The target is a winged helix DNA-binding protein from Nocardia.

Target sequence: MHTNLTESQAAVLAVLEPGGILSIDQLARDAQLTTLRTRSAISALRSRGLVAAGAGTRSSRYQITPRGRGAAHTRARVAR

Starting minibinder: SELVLNDGSRVPLTQDGDVFSLRAEKDGVTYTITLKDGVVTIAASNEPNPEPFPFLIESDAEERQIMKDAVEEVLAQ

Folding the sequences together gives this model.
């Protein structure tokens, strides 16, 4: 698995790793990013299959996938 | 067409075909914000090569939300 993530993408993925289905606003606050940069990071993570939109929600919320958990572990082991 | 910002103020949003654009000012710097083909650029008057922000866009509502997020970032800096 190729896991070359930008710092923004890695920060968002790390916030999602413990679990949960989070909105862009929650992710931005927890990752200490602007809303724009968070949405861009989520777009990139979604296109790579590391994050998915939350099932059955009416608002745009996001959760980590099994592939994303693998990418988060690899990133953490290699030191940022 | 207009965007309503978090403080209730309004910013004109120009649409020319599939291209959205607006202008914002902060601390004497003019920013031209454009969205074309899923890519947002935020171009300051003193920066010749702004870095692009690509997005996965699935609806027209997302386009307006992305442009709002961009202008809010400029005004909050």
């Amino acid at each position: 698995m190729h896991t070359n993530l930008t710092e923004s993408q890695a920060a968002v993925l790390a916030v999602l790793e413990p679990g949960g289905i989070l909105s862009i606003d929650q992710l931005a606050r927890d990752a200490q990013l602007t809303t724009l940069r968070t949405r861009s990071a989520i777009s990139a993570l979604r296109s790579r299959g590391l994050v998915a939109a939350g099932a059955g929600t009416r608002s745009s919320r996001y959760q980590i996938t099994p592939r994303g958990r693998g990418a988060a572990h690899t990133r953490a082991r290699v030191a940022r | 067409s207009e965007l309503v910002l978090n403080d209730g103020s309004r910013v004109p949003l120009t649409q020319d075909g599939d291209v959205f654009s607006l202008r914002a000012e902060k601390d004497g710097v003019t920013y031209t914000i454009t969205l074309k083909d899923g890519v947002v650029t935020i171009a300051a008057s003193n920066e010749p090569n702004p870095e692009p922000f690509p997005f996965l866009i699935e609806s027209d509502a997302e386009e307006r939300q992305i442009m709002k997020d961009a202008v809010e970032e400029v005004l909050a800096q």

Every structure and outcome here comes from computed predictions of the interface, not from measurement.

The first design makes Phe55Val in a binder loop, where the phenyl ring rests against the target's Leu36, Arg39 and Ser40. Predicted binding is stronger, and this becomes the current lead. Valine keeps the contacts with Arg39 and Ser40 but gives up Leu36. Next door, the backbone of binder Leu56 switches its hydrogen bonding from target Ser43 to Arg39, and the residue reaches target Tyr62, while binder Asp69 stops packing against target Thr35 and Leu36. The smaller side chain probably lets the loop settle differently along the target helix.

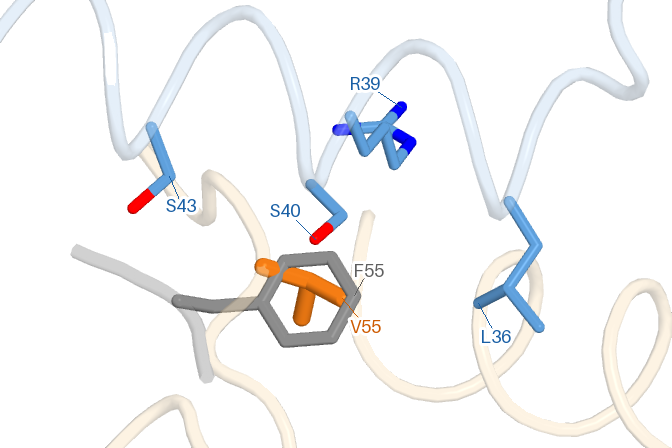
Phe55Val, with the old side chain in gray, the new one in orange, and target Leu36, Arg39, Ser40 and Ser43 in blue. Only one of the repeated predictions is pictured each time, with dashes for its possible hydrogen bonds; the text goes by what most predictions agree on, which may be fewer bonds.

Val55Leu/Glu62Pro changes that valine along with a glutamate in the binder's helix, which forms a salt bridge with target Arg39 and a hydrogen bond with target Ser60. Predicted affinity falls steeply, and no reliable complex emerges. Proline removes the charge and may distort the helix, while leucine may crowd the loop, so either could be responsible.

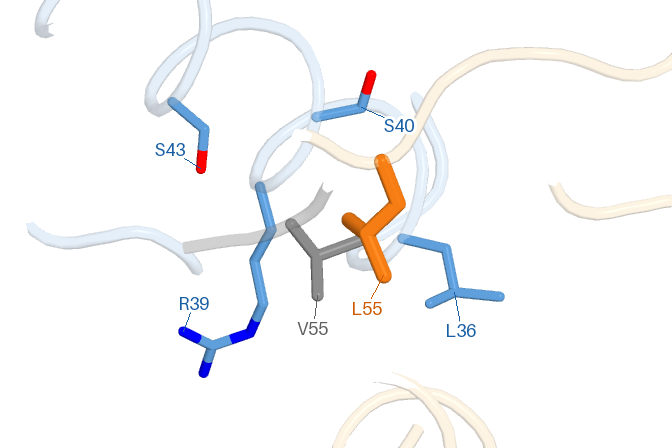
Val55Leu beside target Leu36, Arg39, Ser40 and Ser43.

Next comes Leu56Ala/Glu73Arg. The loop leucine lies against the target's Arg39, Ile42 and Tyr62, and the helix glutamate hydrogen-bonds to target Thr34 and pairs with target Arg37. The design underperforms badly in silico, leaving the binder's placement uncertain. Alanine would shed packing surface, and arginine would put a positive charge next to Arg37, though the two effects cannot be separated.

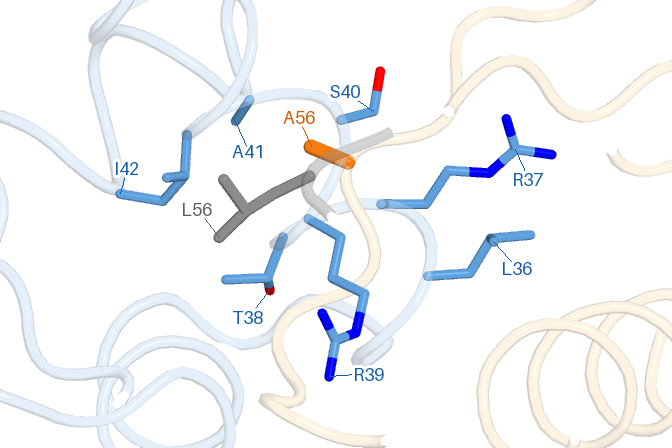
Leu56Ala overlaid on the current lead's pose, with target residues Leu36 through Ile42.

Asp69Ile replaces a binder helix residue that hydrogen-bonds to target Thr35. This is computed to be highly unfavorable, with no dependable binding mode. An isoleucine side chain cannot make that bond, and losing a negative charge near the target's arginines may add to the cost.

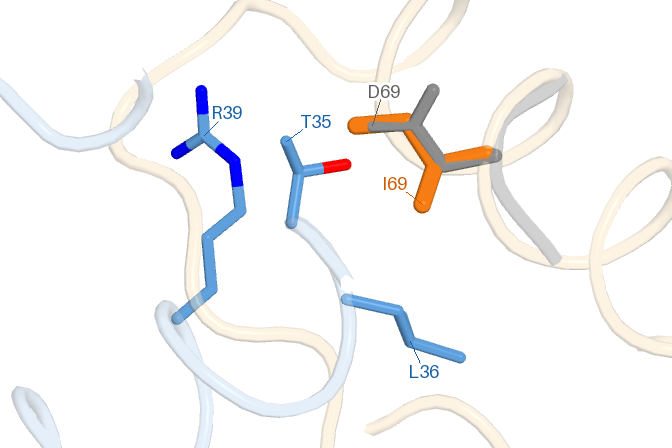
Asp69Ile superimposed on the current lead's pose, near target Thr35, Leu36 and Arg39.

In Ile42Ser/Glu58Asp, the binder's own Ile42 is a strand residue that only grazes target Leu36. Its loop residue Glu58 forms a salt bridge with target Arg46, hydrogen-bonds to target Ser60 and Tyr62, and leans on that tyrosine. Predicted binding is much weaker, and the new contacts cannot be assigned. Aspartate keeps the charge but may be too short to reach all three partners, and serine could loosen the binder's hydrophobic packing.

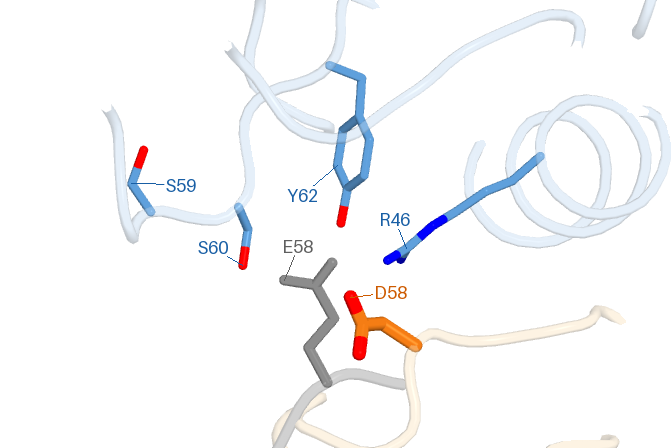
Glu58Asp laid over the current lead's pose, with target Arg46, Ser59, Ser60 and Tyr62.

Ile42Phe/Pro54Ser enlarges the same binder isoleucine near target Leu36 and replaces a strand proline whose backbone hydrogen-bonds to target Ser40. Predicted affinity decreases sharply, and the binder finds no well-defined position. Serine can make the same backbone bond, so the explanation may lie in a more flexible strand or in too little room for phenylalanine.

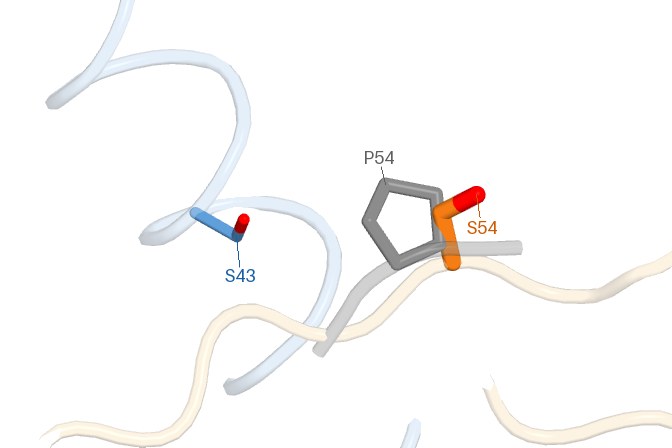
Pro54Ser placed on the current lead's pose, next to target Ser43.

Ala70Trp puts a large ring on the binder's helix where alanine lightly brushes target Leu36. The mutation is computed to be strongly unfavorable. There is no trustworthy complex to inspect, but a plausible reading is that tryptophan does not fit the space beside Leu36.

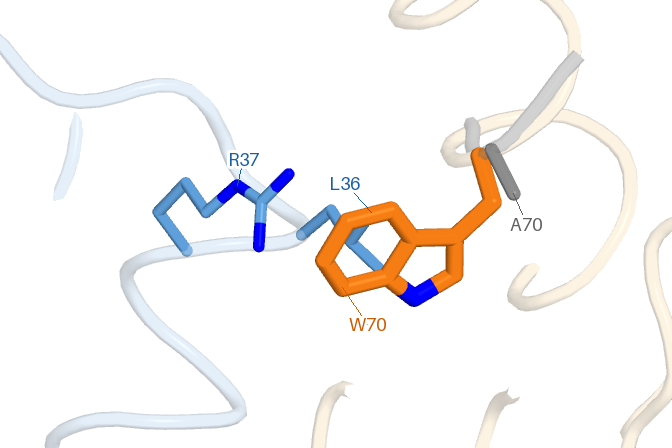
Ala70Trp overlaid on the current lead's pose, with target Leu36 and Arg37.

Glu58Arg reverses the charge of the binder loop residue that engages target Arg46, Ser60 and Tyr62. Predicted affinity falls a long way, and the docking becomes ambiguous. Since this mutation comes alone, it points directly at position 58, where attraction to Arg46 has probably turned into repulsion.

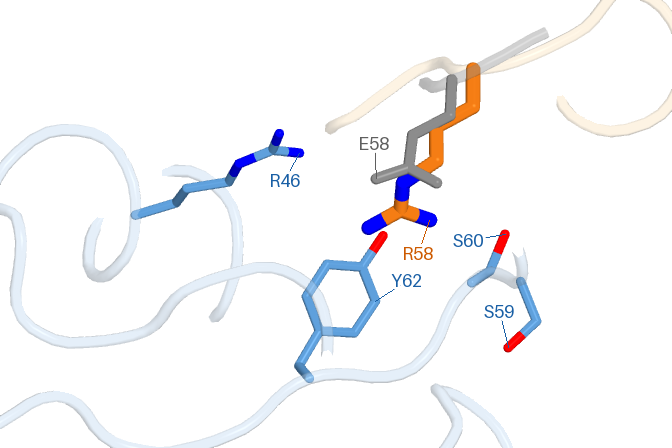
Glu58Arg superimposed on the current lead's pose, among target Arg46, Ser59, Ser60 and Tyr62.

Pro54Val/Ala70Asp revisits the binder proline bonded through its backbone to target Ser40 and the alanine at the edge of target Leu36. The pair underperforms by a wide margin in silico and yields no convincing arrangement. A carboxylate would be a poor neighbor for leucine, but the valine may also contribute.

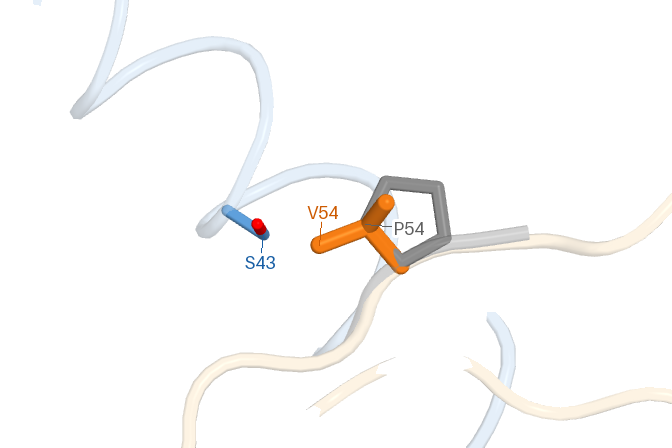
Pro54Val laid over the current lead's pose, near target Ser43.

Glu73Gln alters the binder helix residue that hydrogen-bonds to target Thr34 and forms a salt bridge with target Arg37. Predicted binding is far weaker, with no settled interface. Glutamine has nearly the same size and can still hydrogen-bond, which suggests that the negative charge is what matters. That also fits the earlier result with arginine here.

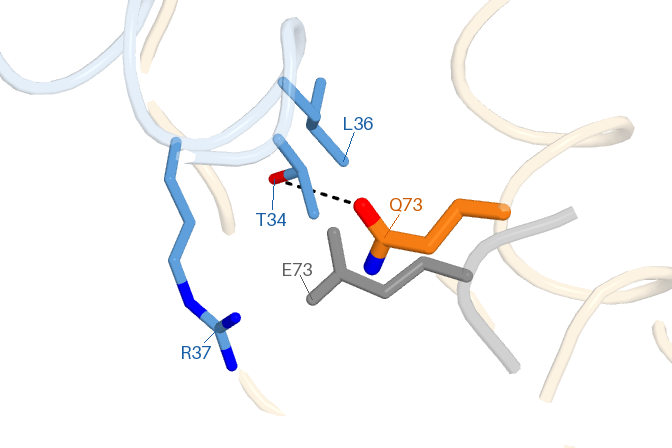
Glu73Gln with target Thr34, Leu36 and Arg37.

Glu51Met/Pro54His changes two residues on one binder strand. The glutamate has no consistent partner on the target, and the proline makes its backbone bond to target Ser40. Predicted affinity rises, so both mutations join Phe55Val in the current lead. Met51 just reaches target Arg37, and His54 skims target Arg39, Ser40 and Ser43. Binder Phe53 gains packing against Ser40, and Asp69 recovers its packing against target Thr35 and Leu36. In exchange, binder Val55 leaves Ser40 and Leu56 loses its backbone bonds to Arg39. The new side chains touch so little that the benefit may come from repositioning the strand, and neither can be credited alone.

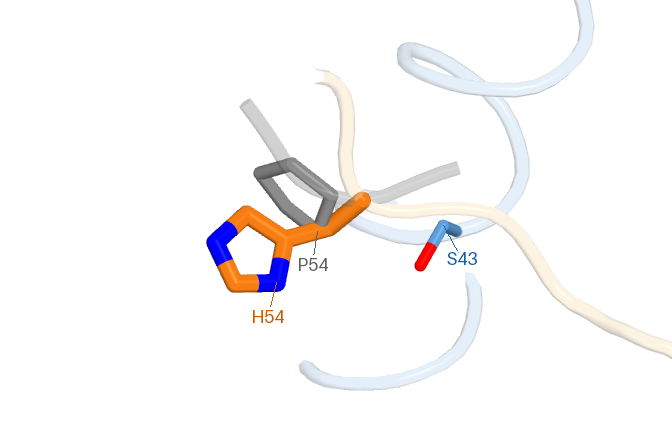
Pro54His beside target Ser43.

Leu56Asp puts a charge in the binder loop, where leucine now sits against target Ser43 and Arg46. It outperforms the current lead in silico and is carried forward. Aspartate still packs against Ser43, adds a hydrogen bond to it, and forms a salt bridge with Arg46. An acid likely suits this polar, positively charged patch better than a hydrocarbon does.

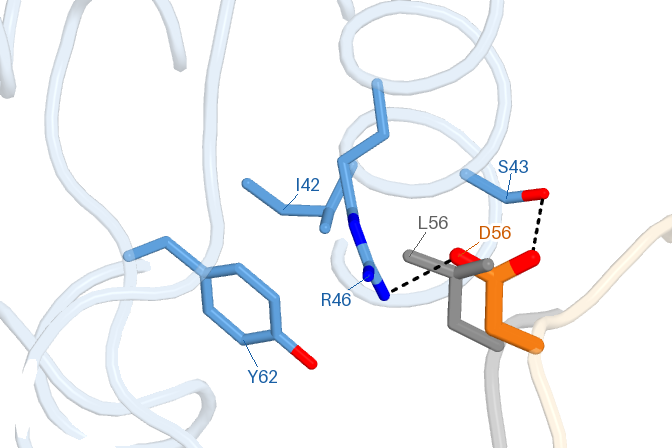
Leu56Asp with target Ile42, Ser43, Arg46 and Tyr62.

Phe53Leu/His54Gly trims two neighbors on the binder strand. The phenylalanine covers target Leu36, Arg37 and Ser40, and the histidine's backbone now bonds to Ser40. Predicted affinity decreases greatly, even though both replacements keep those contacts. Elsewhere, binder Val40 and Asp69 lose their packing against Leu36. Leucine may fill the space less well, or glycine may make the strand too flexible to support the surrounding contacts.

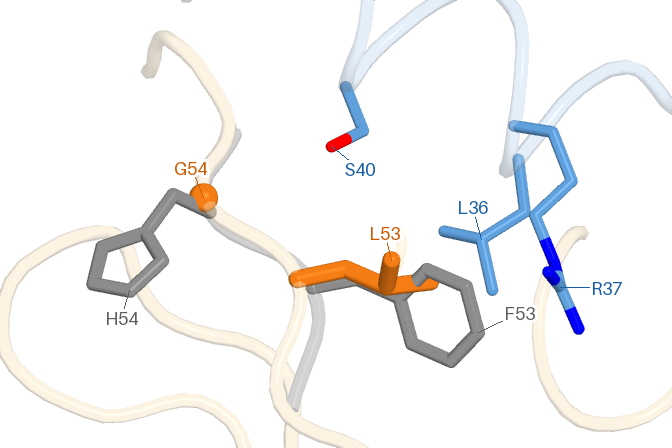
Phe53Leu/His54Gly with target Leu36, Arg37 and Ser40.

On the same strand, Pro52Leu/His54Phe replaces a proline with no lasting target contact and the histidine that bonds to target Ser40. The combination is computed to be favorable and becomes the current lead. Leu52 still has no regular partner, and Phe54 keeps the same backbone bond, so the contacts do not explain the gain.

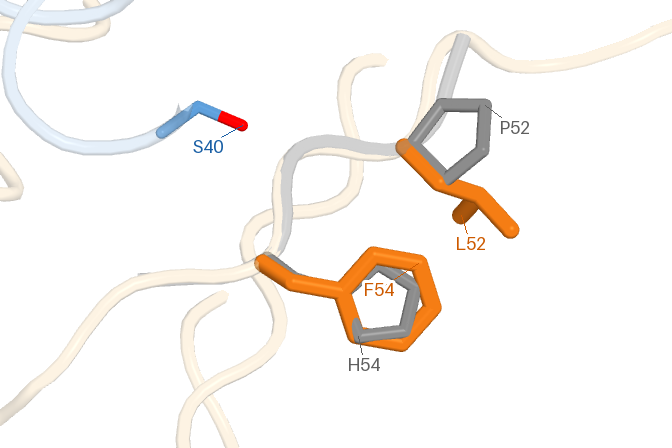
Pro52Leu/His54Phe near target Ser40.

Glu62Gln neutralizes the binder helix residue that pairs with target Arg39 and hydrogen-bonds to target Ser60. Predicted affinity is essentially unchanged, and the current lead keeps its glutamate. Glutamine retains only a faint contact with Ser60, but binder Glu58 picks up a hydrogen bond to that serine, which may compensate. This suggests that lost charge alone does not account for the Val55Leu/Glu62Pro result.

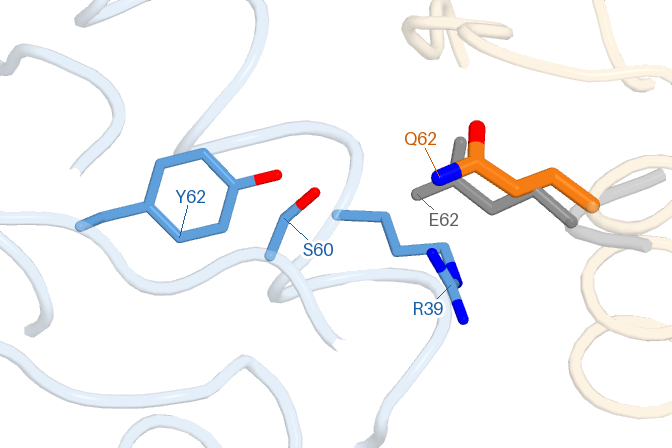
Glu62Gln with target Arg39, Ser60 and Tyr62.

Ile66Gln swaps a binder helix residue that nestles against target Arg39. Predicted binding is much weaker, and the complex is too uncertain to read. Isoleucine probably offers a nonpolar surface for the arginine's hydrocarbon stem that flexible, polar glutamine cannot match.

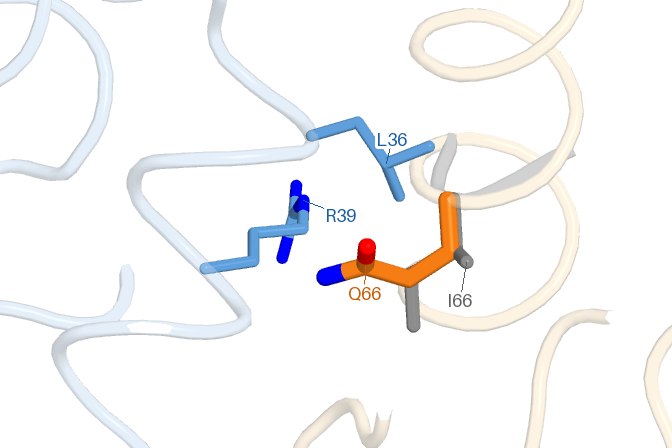
Ile66Gln overlaid on the current lead's pose, with target Leu36 and Arg39.

The best design overall carries Glu51Met/Pro52Leu/Pro54Phe/Phe55Val/Leu56Asp. Its predicted binding is far stronger than the starting minibinder's, and its interface is modelled with confidence.

Final sequence: SELVLNDGSRVPLTQDGDVFSLRAEKDGVTYTITLKDGVVTIAASNEPNPMLFFVDIESDAEERQIMKDAVEEVLAQ

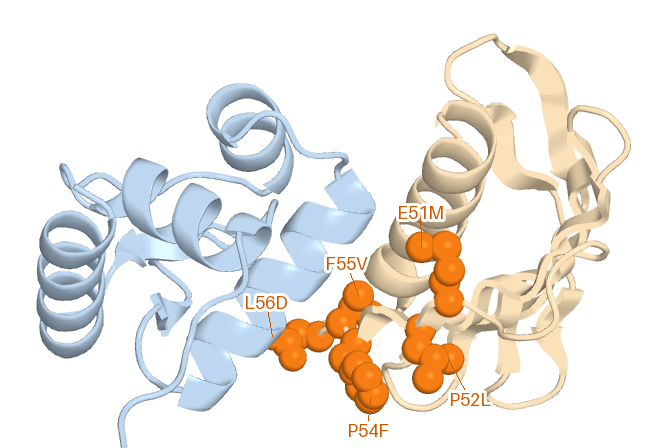
The whole final complex, with the target in pale blue, the binder in pale orange and the mutated side chains as orange spheres.

Against this target, the predictions favor a binder that surrounds target Leu36 with nonpolar packing and meets the nearby arginines with acids. Binder Val40 and Phe53 cover Leu36, while Val55 and Ile66 lie against target Arg39. Valine is preferred to phenylalanine at 55, and isoleucine to glutamine at 66. Binder position 54 holds target Ser40 through its backbone, and it carries an aromatic ring in both improved designs that change it, although always alongside another mutation.

The best-supported binder acids are Asp56 and Glu58 facing target Arg46, Asp69 facing target Thr35 and Arg39, and Glu73 facing target Thr34 and Arg37. Binder Glu62 tolerates glutamine, so a modelled salt bridge is not necessarily essential. The predictions disfavor reversing the charge at 58, neutralizing 73, making 69 hydrophobic and adding a bulky ring at 70. On the less certain evidence of paired mutations, they also argue against proline at 62, an acid at 70, and shrinking 53 and 54 together.